Target, a PemK/MazF family toxin of a type II toxin-antitoxin system from Actinomycetota: MRGELQWAEFVHDDGTVKRRPVLELSALELTAPFVVPATTTVRGLPSEVSLAGYGVRGVLNTLAAGPIRRDSLVEVIGFVDQPLLDEVCAALAWTTGCR

Starting antibody Fv: VH: QVQLVQSGAEVKKPGSSVKVSCKASGGSYNLDVVGWVRQAPGQGLEWVGSVNTPLRSRNYARKFQGRVTITADKSSNIAYMELTSLRFEDTAVYYCARGYLFTILVSGSSDDDDEEVWGQGTTVTVSS VL: QSALTQPPSASGSPGQSVTISCTGTYNFILDDDYLSWYQQHAGKVPKLMIFELNKRPSGVPDRFSGSKSGNTASLTVSGLQAEDEADYYCSSFDTRKLRVVFGGGTKLTVL

Backbone model:
């Protein structure tokens, strides 16, 4: 649900499976929820939101935000608070040009 | 620089409980993200459990489910591990740790060079 | 019964290289992001030597290196020195179950 940080499974071109944290933003229950992936590749852009306050290395990258199949979400990691969700929404507004 | 100082050795009877403390000092770091590892005499390292309080996440090794509680007090900067229904095989040195394995990682940049910090260990002996 | 299997012992002479293996078992797949190695001298606390497969924390000599092939990780200690005699543990994190796993440990003897 919205505010859940979850492990998402991604299949690489060589068939290997890698898990990456994603934050669910969708306000409604969807079969293809809208998520923001986390990465440790930090570029210092306004599109990025730090997770350091939650004991997670790296940033949420709104440049990679989008829908994901719900069956790719394999495990709940934890929950973030409304202030972080507000930061992510602001970063996403910057990313999309919606000021 | 962060140091982790644990409470002193304990001798307990089977069926009782033990509560080990771990206090962080130095800097502004809190023990709201902490792991606990034990080592029985002559044996290897064994993960007991971890807590990430900001993320509201707690994970315990299967063999300790229902017997262990790990907590952290932000105001005092002290973490605790409580183990109940003690058995002879719970005799071990118990370590608290903060660092790499107890922080969720995403692959990428090496900007972080966090030193992993371990407490000195607390010997718990279960004896009748 | 660990999901990570290590040989119980390894040995080498000063100046040689020694490799310690760590293999995922029970269908446990090693993840580069969480693959770590610890050194523990007798009576001391464990020390992180390698993280994220092949990265060294500050202060760890570059003669310690990590690698992986298939589902087997390796710690290589080159230029072996007497102070390298210790127990070595591999460690990983099960991202599906949110659980830390340690290997059974390898006692490295310097002859």
């Amino acid at each position: 649900m919205r505010g859940e940080l979850q492990w998402a499974e991604f299949v690489h071109d060589d068939g290997t499976v890698k898990r990456r944290p994603v934050l669910e933003l969708s306000a409604l229950e969807l079969t293809a929820p809208f998520v923001v992936p986390a990465t440790t590749t930090v570029r210092g852009l306004p599109s990025e939101v730090s997770l350091a306050g939650y004991g997670v290395r790296g940033v949420l990258n709104t440049l990679a935000a989008g829908p994901i199949r719900r069956d790719s979400l394999v495990e709940v990691i934890g929950f973030v608070d409304q202030p972080l969700l507000d930061e992510v929404c602001a970063a996403l507004a910057w990313t999309t040009g919606c000021r | 620089q962060v140091q982790l100082v644990q409470s002193g050795a304990e001798v307990k009877k089977p069926g009782s409980s033990v509560k080990v403390s771990c206090k962080a000092s130095g800097g502004s770091y809190n023990l709201d993200v902490v792991g606990w590892v034990r080592q029985a005499p002559g044996q290897g390292l064994e993960w007991v459990g971890s807590v990430n309080t900001p993320l509201r996440s707690r994970n315990y090794a299967r063999k300790f489910q229902g017997r262990v509680t790990i907590t952290a007090d932000k105001s005092s900067n002290i973490a605790y591990m409580e183990l109940t229904s003690l058995r002879f095989e719970d005799t071990a040195v118990y370590y608290c740790a903060r660092g790499y394995l107890f922080t969720i990682l995403v692959s990428g940049s090496s900007d972080d060079d966090d030193e992993e910090v371990w407490g000195q260990g607390t010997t718990v002996t279960v004896s009748s | 019964q660990s999901a990570l299997t290590q040989p119980p012992s390894a040995s080498g002479s000063p100046g040689q290289s020694v490799t310690i293996s760590c293999t995922g078992t029970y269908n446990f797949i090693l993840d580069d992001d969480y693959l770590s190695w610890y050194q523990q001298h007798a009576g001391k606390v464990p020390k992180l030597m390698i993280f994220e497969l092949n990265k060294r924390p500050s202060g760890v000599p570059d003669r310690f290196s990590g690698s992986k092939s298939g589902n087997t990780a390796s710690l290589t200690v080159s230029g072996l020195q007497a102070e390298d005699e210790a127990d070595y543990y591999c460690s990983s994190f099960d991202t599906r179950k949110l659980r830390v796993v340690f290997g059974g440990g390898t006692k490295l003897t310097v002859l």

The site is mostly target strands, including Leu5, Trp7, Lys18 to Pro21 and Glu75 to Phe79, plus loops at Thr40 and Gly53 to Arg57. Binder residues are tagged HC (heavy chain) or LC (light chain) and numbered sequentially along each chain; untagged residues are the target's. All structures and binding effects here are computed, not measured, and could be wrong.

Round 1 puts leucine in place of HC Val106 and asparagine in place of LC Leu98. Benchmarked against the start, this variant ranks higher for predicted binding. In CDR-H3, the valine sits against Pro21 and Ala38 to Thr40, whereas the leucine only grazes Arg57. In CDR-L3, the asparagine trades packing on Trp7 for hydrogen bonds to Trp7 and the Val76 backbone. Those bonds may outweigh the lost packing, but neither change is tested alone. Both carry forward.

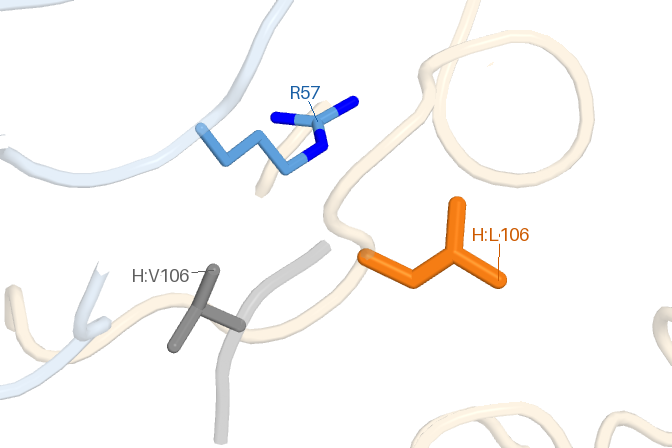
Leucine in place of HC Val106 near Arg57, with the old binder overlaid on the new pose; old side chains are gray, new ones orange and target residues blue. Each close-up shows one of several predicted models, with close polar atoms joined by dashes; only those that persist from model to model count as bonds in the text.

Round 2 tries phenylalanine in place of HC Asn52 and histidine in place of HC Tyr100. Honestly, the modelled mutant looks like a step backward from the best design so far. The histidine keeps the tyrosine's packing on Arg57 and adds a hydrogen bond. The phenylalanine, in CDR-H2, cannot replace the asparagine's bond to the Tyr54 backbone and merely brushes that loop, which is the likelier cost.

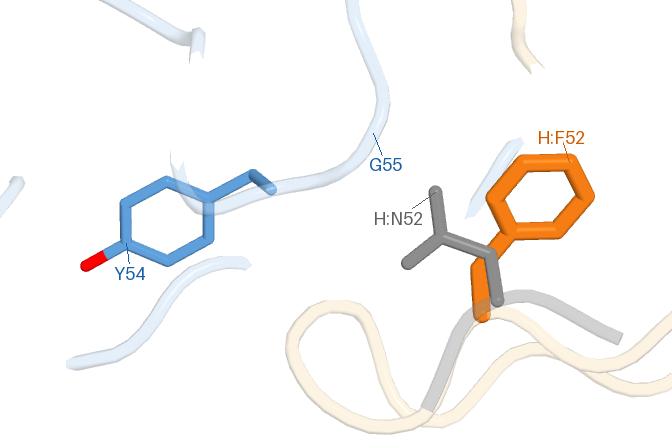
Phenylalanine in place of HC Asn52, with Tyr54 and Gly55.

Round 3 uses threonine in place of HC Pro54 and proline in place of LC Asp33. The predicted outcome is a less stable complex. Threonine still rests on Tyr54 and adds a bond to the Gly53 backbone, while LC 33 has no lasting contact either way. Elsewhere, LC Tyr34 leaves Trp7, and the bonds from LC Thr95 to Arg19 and LC Asn98 to Val76 go. Perhaps the proline distorts CDR-L1 and unsettles its neighbors.

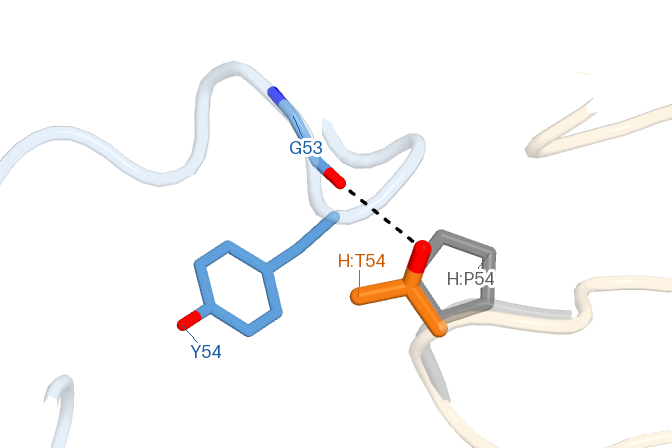
Threonine in place of HC Pro54, with Gly53 and Tyr54.

In round 4, tyrosine in place of HC Asp111 yields a binder expected to grip about as firmly as the best design so far. This CDR-H3 aspartate has no regular partner and the ring hardly reaches Arg57, so little seems at stake. The aspartate stays.

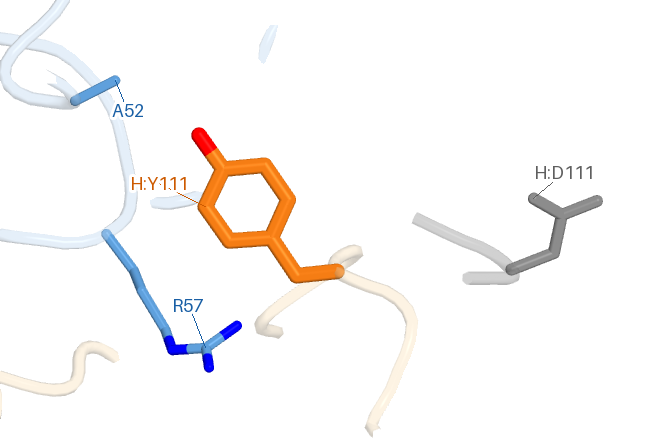
Tyrosine in place of HC Asp111, with Ala52 and Arg57, the old binder overlaid on the new pose.

Round 5 tests aspartate in place of HC Ser110. It ranks about level with the best design so far for computed binding. Neither residue holds on to the target. Arg57 gains a salt bridge with LC Glu52 but also comes near the positive LC Lys55, and the two may cancel. The serine stays.

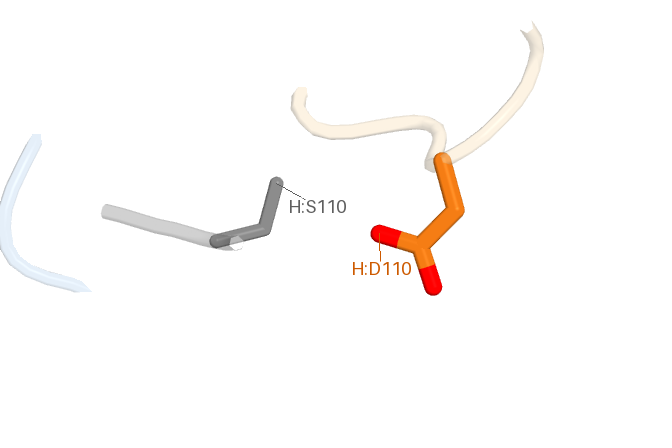
Aspartate in place of HC Ser110, the old binder overlaid on the new pose, with no target residue close enough to draw.

Round 6 puts proline in place of HC Leu105 and valine back in place of HC Leu106. Honestly, this mutant looks like an improvement in the prediction. Leucine 105 of the HC had been covering Pro21, Thr40 and Arg57. Now the proline lies on Trp7, and the valine takes over that patch along with Ala38 and Thr39. HC Ile104 also regains its backbone bond with Arg57. The pair probably seats CDR-H3 better, and both carry forward.

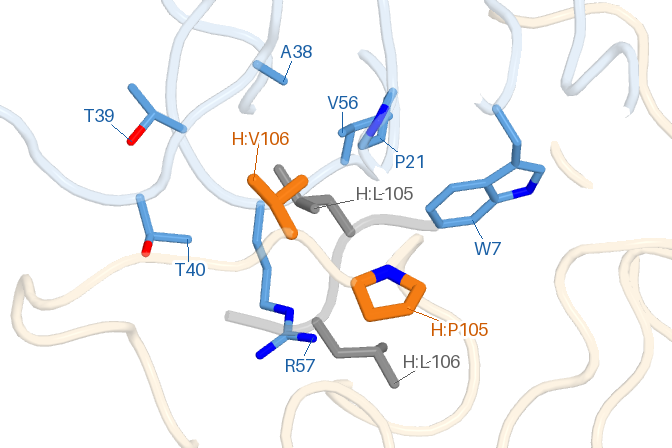
Proline in place of HC Leu105 and valine in place of HC Leu106, with Trp7, Pro21, Ala38 to Thr40, Val56 and Arg57, the old binder overlaid on the new pose.

Round 7 combines arginine in place of HC Leu55 with leucine in place of HC Asp112. The computed outcome is a heavily destabilized complex. The original CDR-H2 leucine nestles against Leu5 and Tyr54, pairing backbones with Phe79, while the aspartate has no settled contact. Burying a charge there would plausibly be costly, but the variant has no reliable pose to inspect.

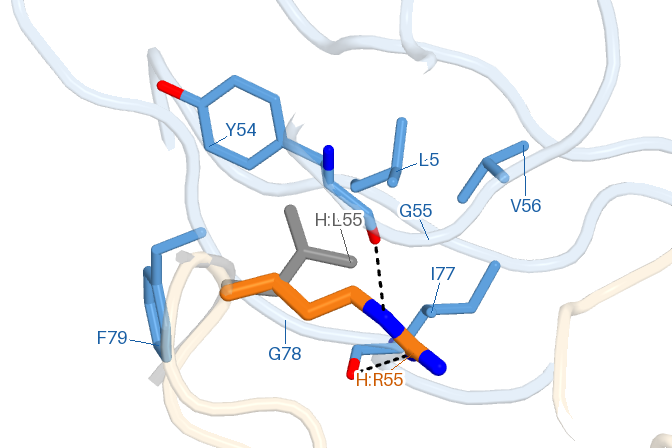
Arginine in place of HC Leu55, with Leu5, Tyr54 to Val56 and Ile77 to Phe79.

In round 8, isoleucine in place of HC Val33 plus asparagine in place of HC Leu55 yields a binder predicted to grip far less firmly. The isoleucine loosens CDR-H1's contact with Gly55. The asparagine bonds to the Tyr54 backbone but gives up Leu5, and HC Ser57 loses its bond to Ile77. A polar group may be poor payment for hydrophobic packing here.

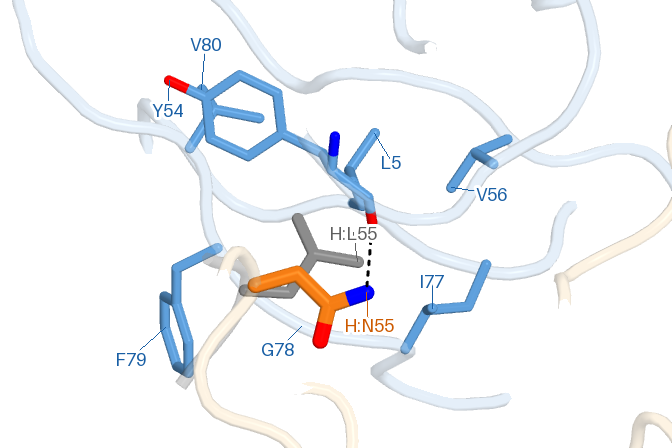
Asparagine in place of HC Leu55, with Leu5, Tyr54, Val56 and Ile77 to Val80.

Round 9 has threonine in place of HC Leu55 and methionine in place of HC Asp112. Benchmarked against the best design so far, it ranks far lower for predicted binding. Threonine contacts Tyr54 and Gly78 and keeps the Phe79 backbone bond, but seems too short to reach Leu5. The methionine only skims Arg57 and Gly58.

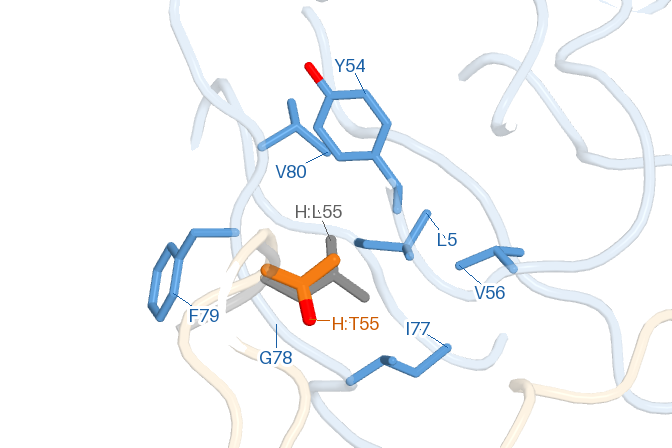
Threonine in place of HC Leu55, with Leu5, Tyr54, Val56 and Ile77 to Val80.

Round 10 tries glycine in place of HC Ser57 and arginine in place of HC Ser107. Honestly, the modelled mutant looks like a big step backward. Glycine has no hydroxyl to bond with the Ile77 backbone. At HC 107, the backbone bond to Thr40 disappears and the new positive charge lands beside Lys18 and Arg20, which likely repel it. Either change could be responsible.

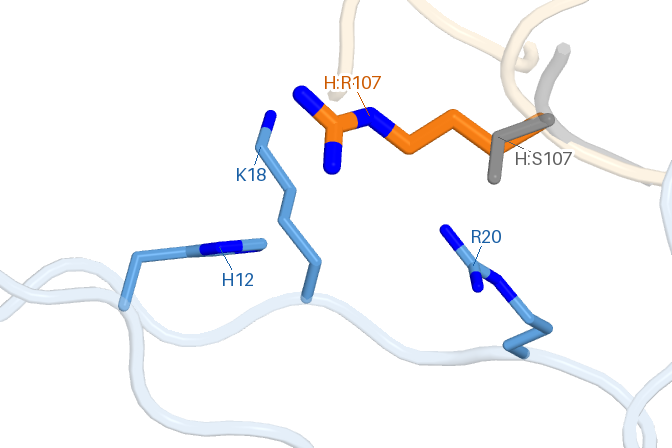
Arginine in place of HC Ser107, with His12, Lys18 and Arg20.

Round 11 is phenylalanine in place of HC Pro54, on its own. The predicted outcome is a much less stable complex. Both residues lie against Gly53 and Tyr54, but HC Ser57 loses its Ile77 bond. Since the threonine variant also fell behind, proline may be holding CDR-H2 in shape.

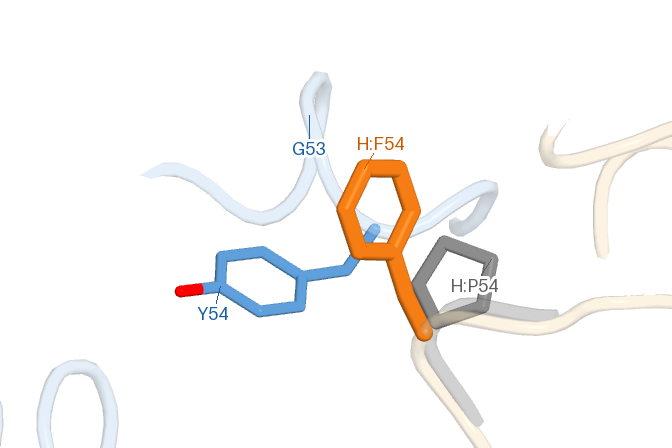
Phenylalanine in place of HC Pro54, with Gly53 and Tyr54.

In round 12, phenylalanine in place of HC Leu55 with glutamine in place of LC Arg96 yields a binder expected to grip far less firmly. The ring keeps Leu5 and Tyr54 and adds Val56 and Val80, but HC Ile104 slips off Val56 and HC Pro105 off Trp7, suggesting crowding. The glutamine removes a like charge near Arg19 but also a salt bridge with Glu9, so the blame can't be assigned.

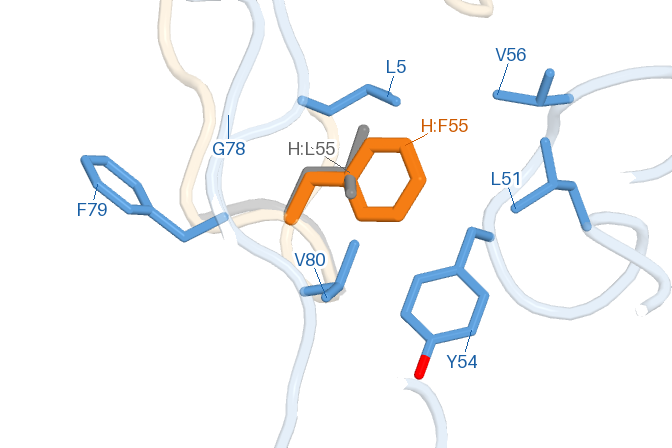
Phenylalanine in place of HC Leu55, with Leu5, Leu51, Tyr54, Val56 and Gly78 to Val80.

Round 13 tests proline in place of HC Ser107. Benchmarked against the best design so far, it ranks higher for predicted binding. The serine's backbone bond to Thr40 survives, and the ring adds packing against Arg19 and Arg20. A compact, neutral residue seems to suit this positive patch, and it may stiffen the loop too. The proline carries forward.

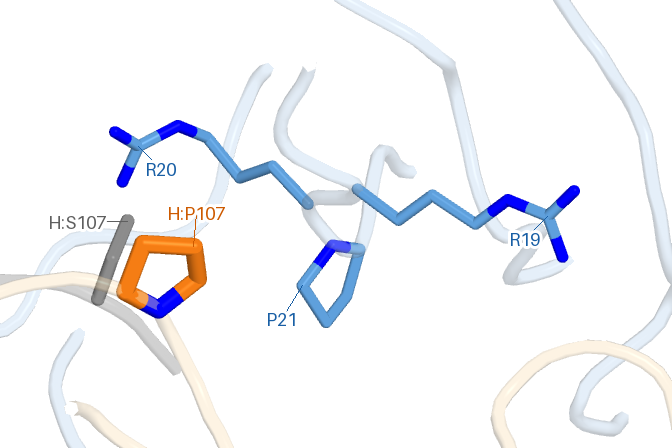
Proline in place of HC Ser107, with Arg19, Arg20 and Pro21.

Round 14 uses serine in place of HC Gly108 and glycine in place of HC Ser109. Honestly, the prediction makes this look like a major step backward. Before and after, HC 108 just brushes Thr40 and HC 109 bonds to it through its backbone, so the contacts don't explain the drop. The turn might need glycine's flexibility exactly at HC 108.

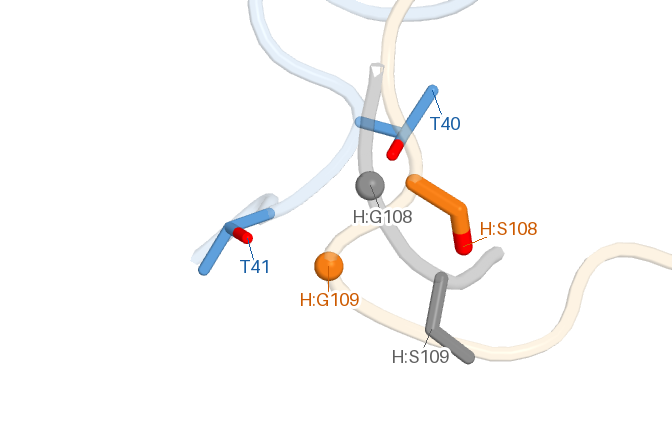
Serine in place of HC Gly108 and glycine in place of HC Ser109, with Thr40 and Thr41.

Round 15 puts glutamate in place of HC Pro105 and tyrosine in place of LC Asn98. The computed outcome is a strongly destabilized complex. Glutamate forms a salt bridge with Arg57 but abandons Trp7. Tyrosine loses the asparagine's bonds to Trp7 and Val76 and makes only glancing contact. The salt bridge apparently can't make up for loosening the hold around Trp7.

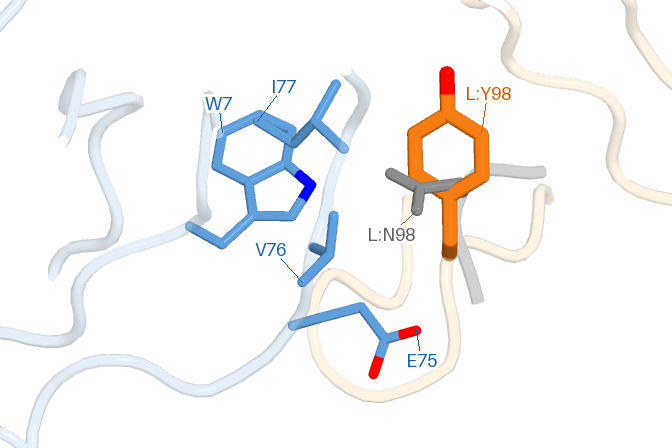
Tyrosine in place of LC Asn98, with Trp7 and Glu75 to Ile77.

In round 16, asparagine in place of HC Leu55 with leucine in place of HC Phe102 yields a binder predicted to grip much less firmly. HC 102 makes no consistent contact in either form. The asparagine again bonds to the Tyr54 backbone, but sheds the packing on Leu5 and Tyr54. With a different partner substitution from round 8 and the same result, HC 55 is the likelier cause.

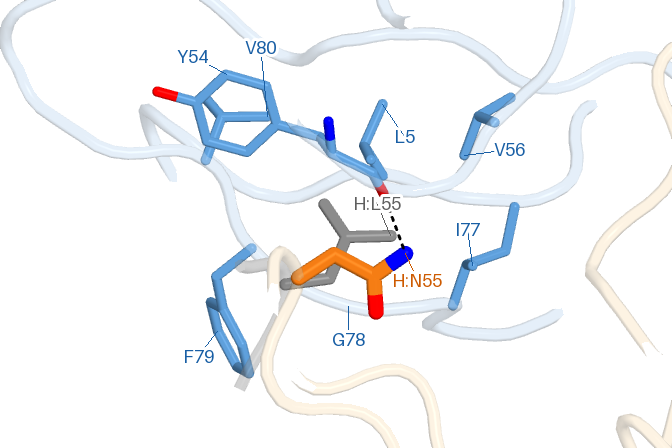
Asparagine in place of HC Leu55, with Leu5, Tyr54, Val56 and Ile77 to Val80.

Round 17 tries phenylalanine in place of HC Arg56 and tyrosine in place of HC Pro107. Benchmarked against the best design so far, it ranks lower for computed binding. Phenylalanine keeps the packing on Phe79 but not the arginine's bond to the Val80 backbone. Tyrosine reaches His12, Lys18 and Arg20 while giving up Arg19 and the Thr40 bond, and LC Asp33 loses its salt bridge with Lys18. The added bulk seems not to repay those polar losses.

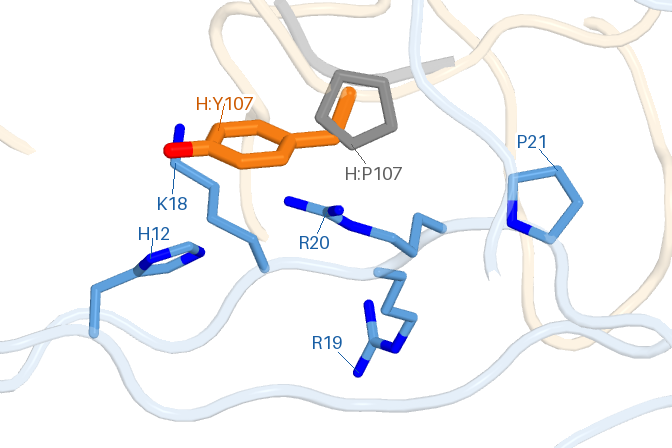
Tyrosine in place of HC Pro107, with His12 and Lys18 to Pro21.

The best design overall comes from round 13: VH: QVQLVQSGAEVKKPGSSVKVSCKASGGSYNLDVVGWVRQAPGQGLEWVGSVNTPLRSRNYARKFQGRVTITADKSSNIAYMELTSLRFEDTAVYYCARGYLFTIPVPGSSDDDDEEVWGQGTTVTVSS VL: QSALTQPPSASGSPGQSVTISCTGTYNFILDDDYLSWYQQHAGKVPKLMIFELNKRPSGVPDRFSGSKSGNTASLTVSGLQAEDEADYYCSSFDTRKNRVVFGGGTKLTVL

It differs from the start by HC Pro105, HC Pro107 and LC Asn98. Its predicted binding is far better, and its interface is modelled with confidence.

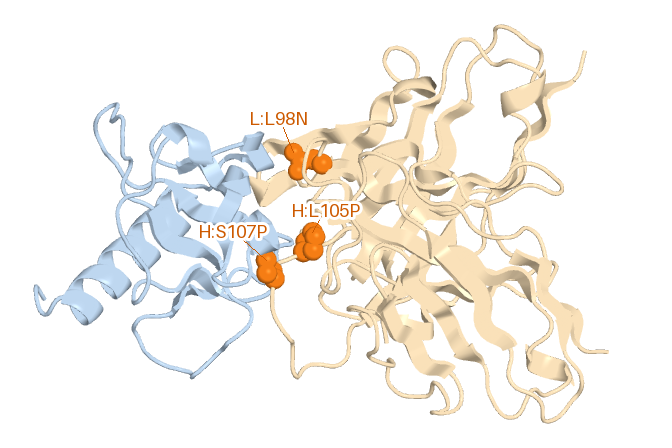
The whole final complex, with the target pale blue, the binder pale orange and side chains that differ from the start as orange spheres.

So what does this target want? The predictions favor a compact, hydrophobic CDR-H3 tip: HC Ile104 against Trp7, Val56 and Ile77, HC Pro105 on Trp7, HC Val106 on Pro21 and Ala38 to Thr40, and HC Pro107 against Arg19 and Arg20, followed by glycine at HC 108. LC 98 appears to suit a small polar side chain bonding to Trp7 and Val76. In the final model, acidic residues meet Lys18 (LC Asp31 and Asp33) and Arg57 (HC Asp114 and LC Glu52).

In CDR-H2, they favor proline at HC 54 and a medium aliphatic side chain at HC 55, with HC Asn52, Arg56 and Ser57 bonding to the target's backbone. Every variant replacing HC Leu55 is predicted to be far worse, though each carries a second substitution. The predictions also argue against bulk or positive charge at HC 107, and against trading backbone-directed hydrogen bonds for aromatic rings.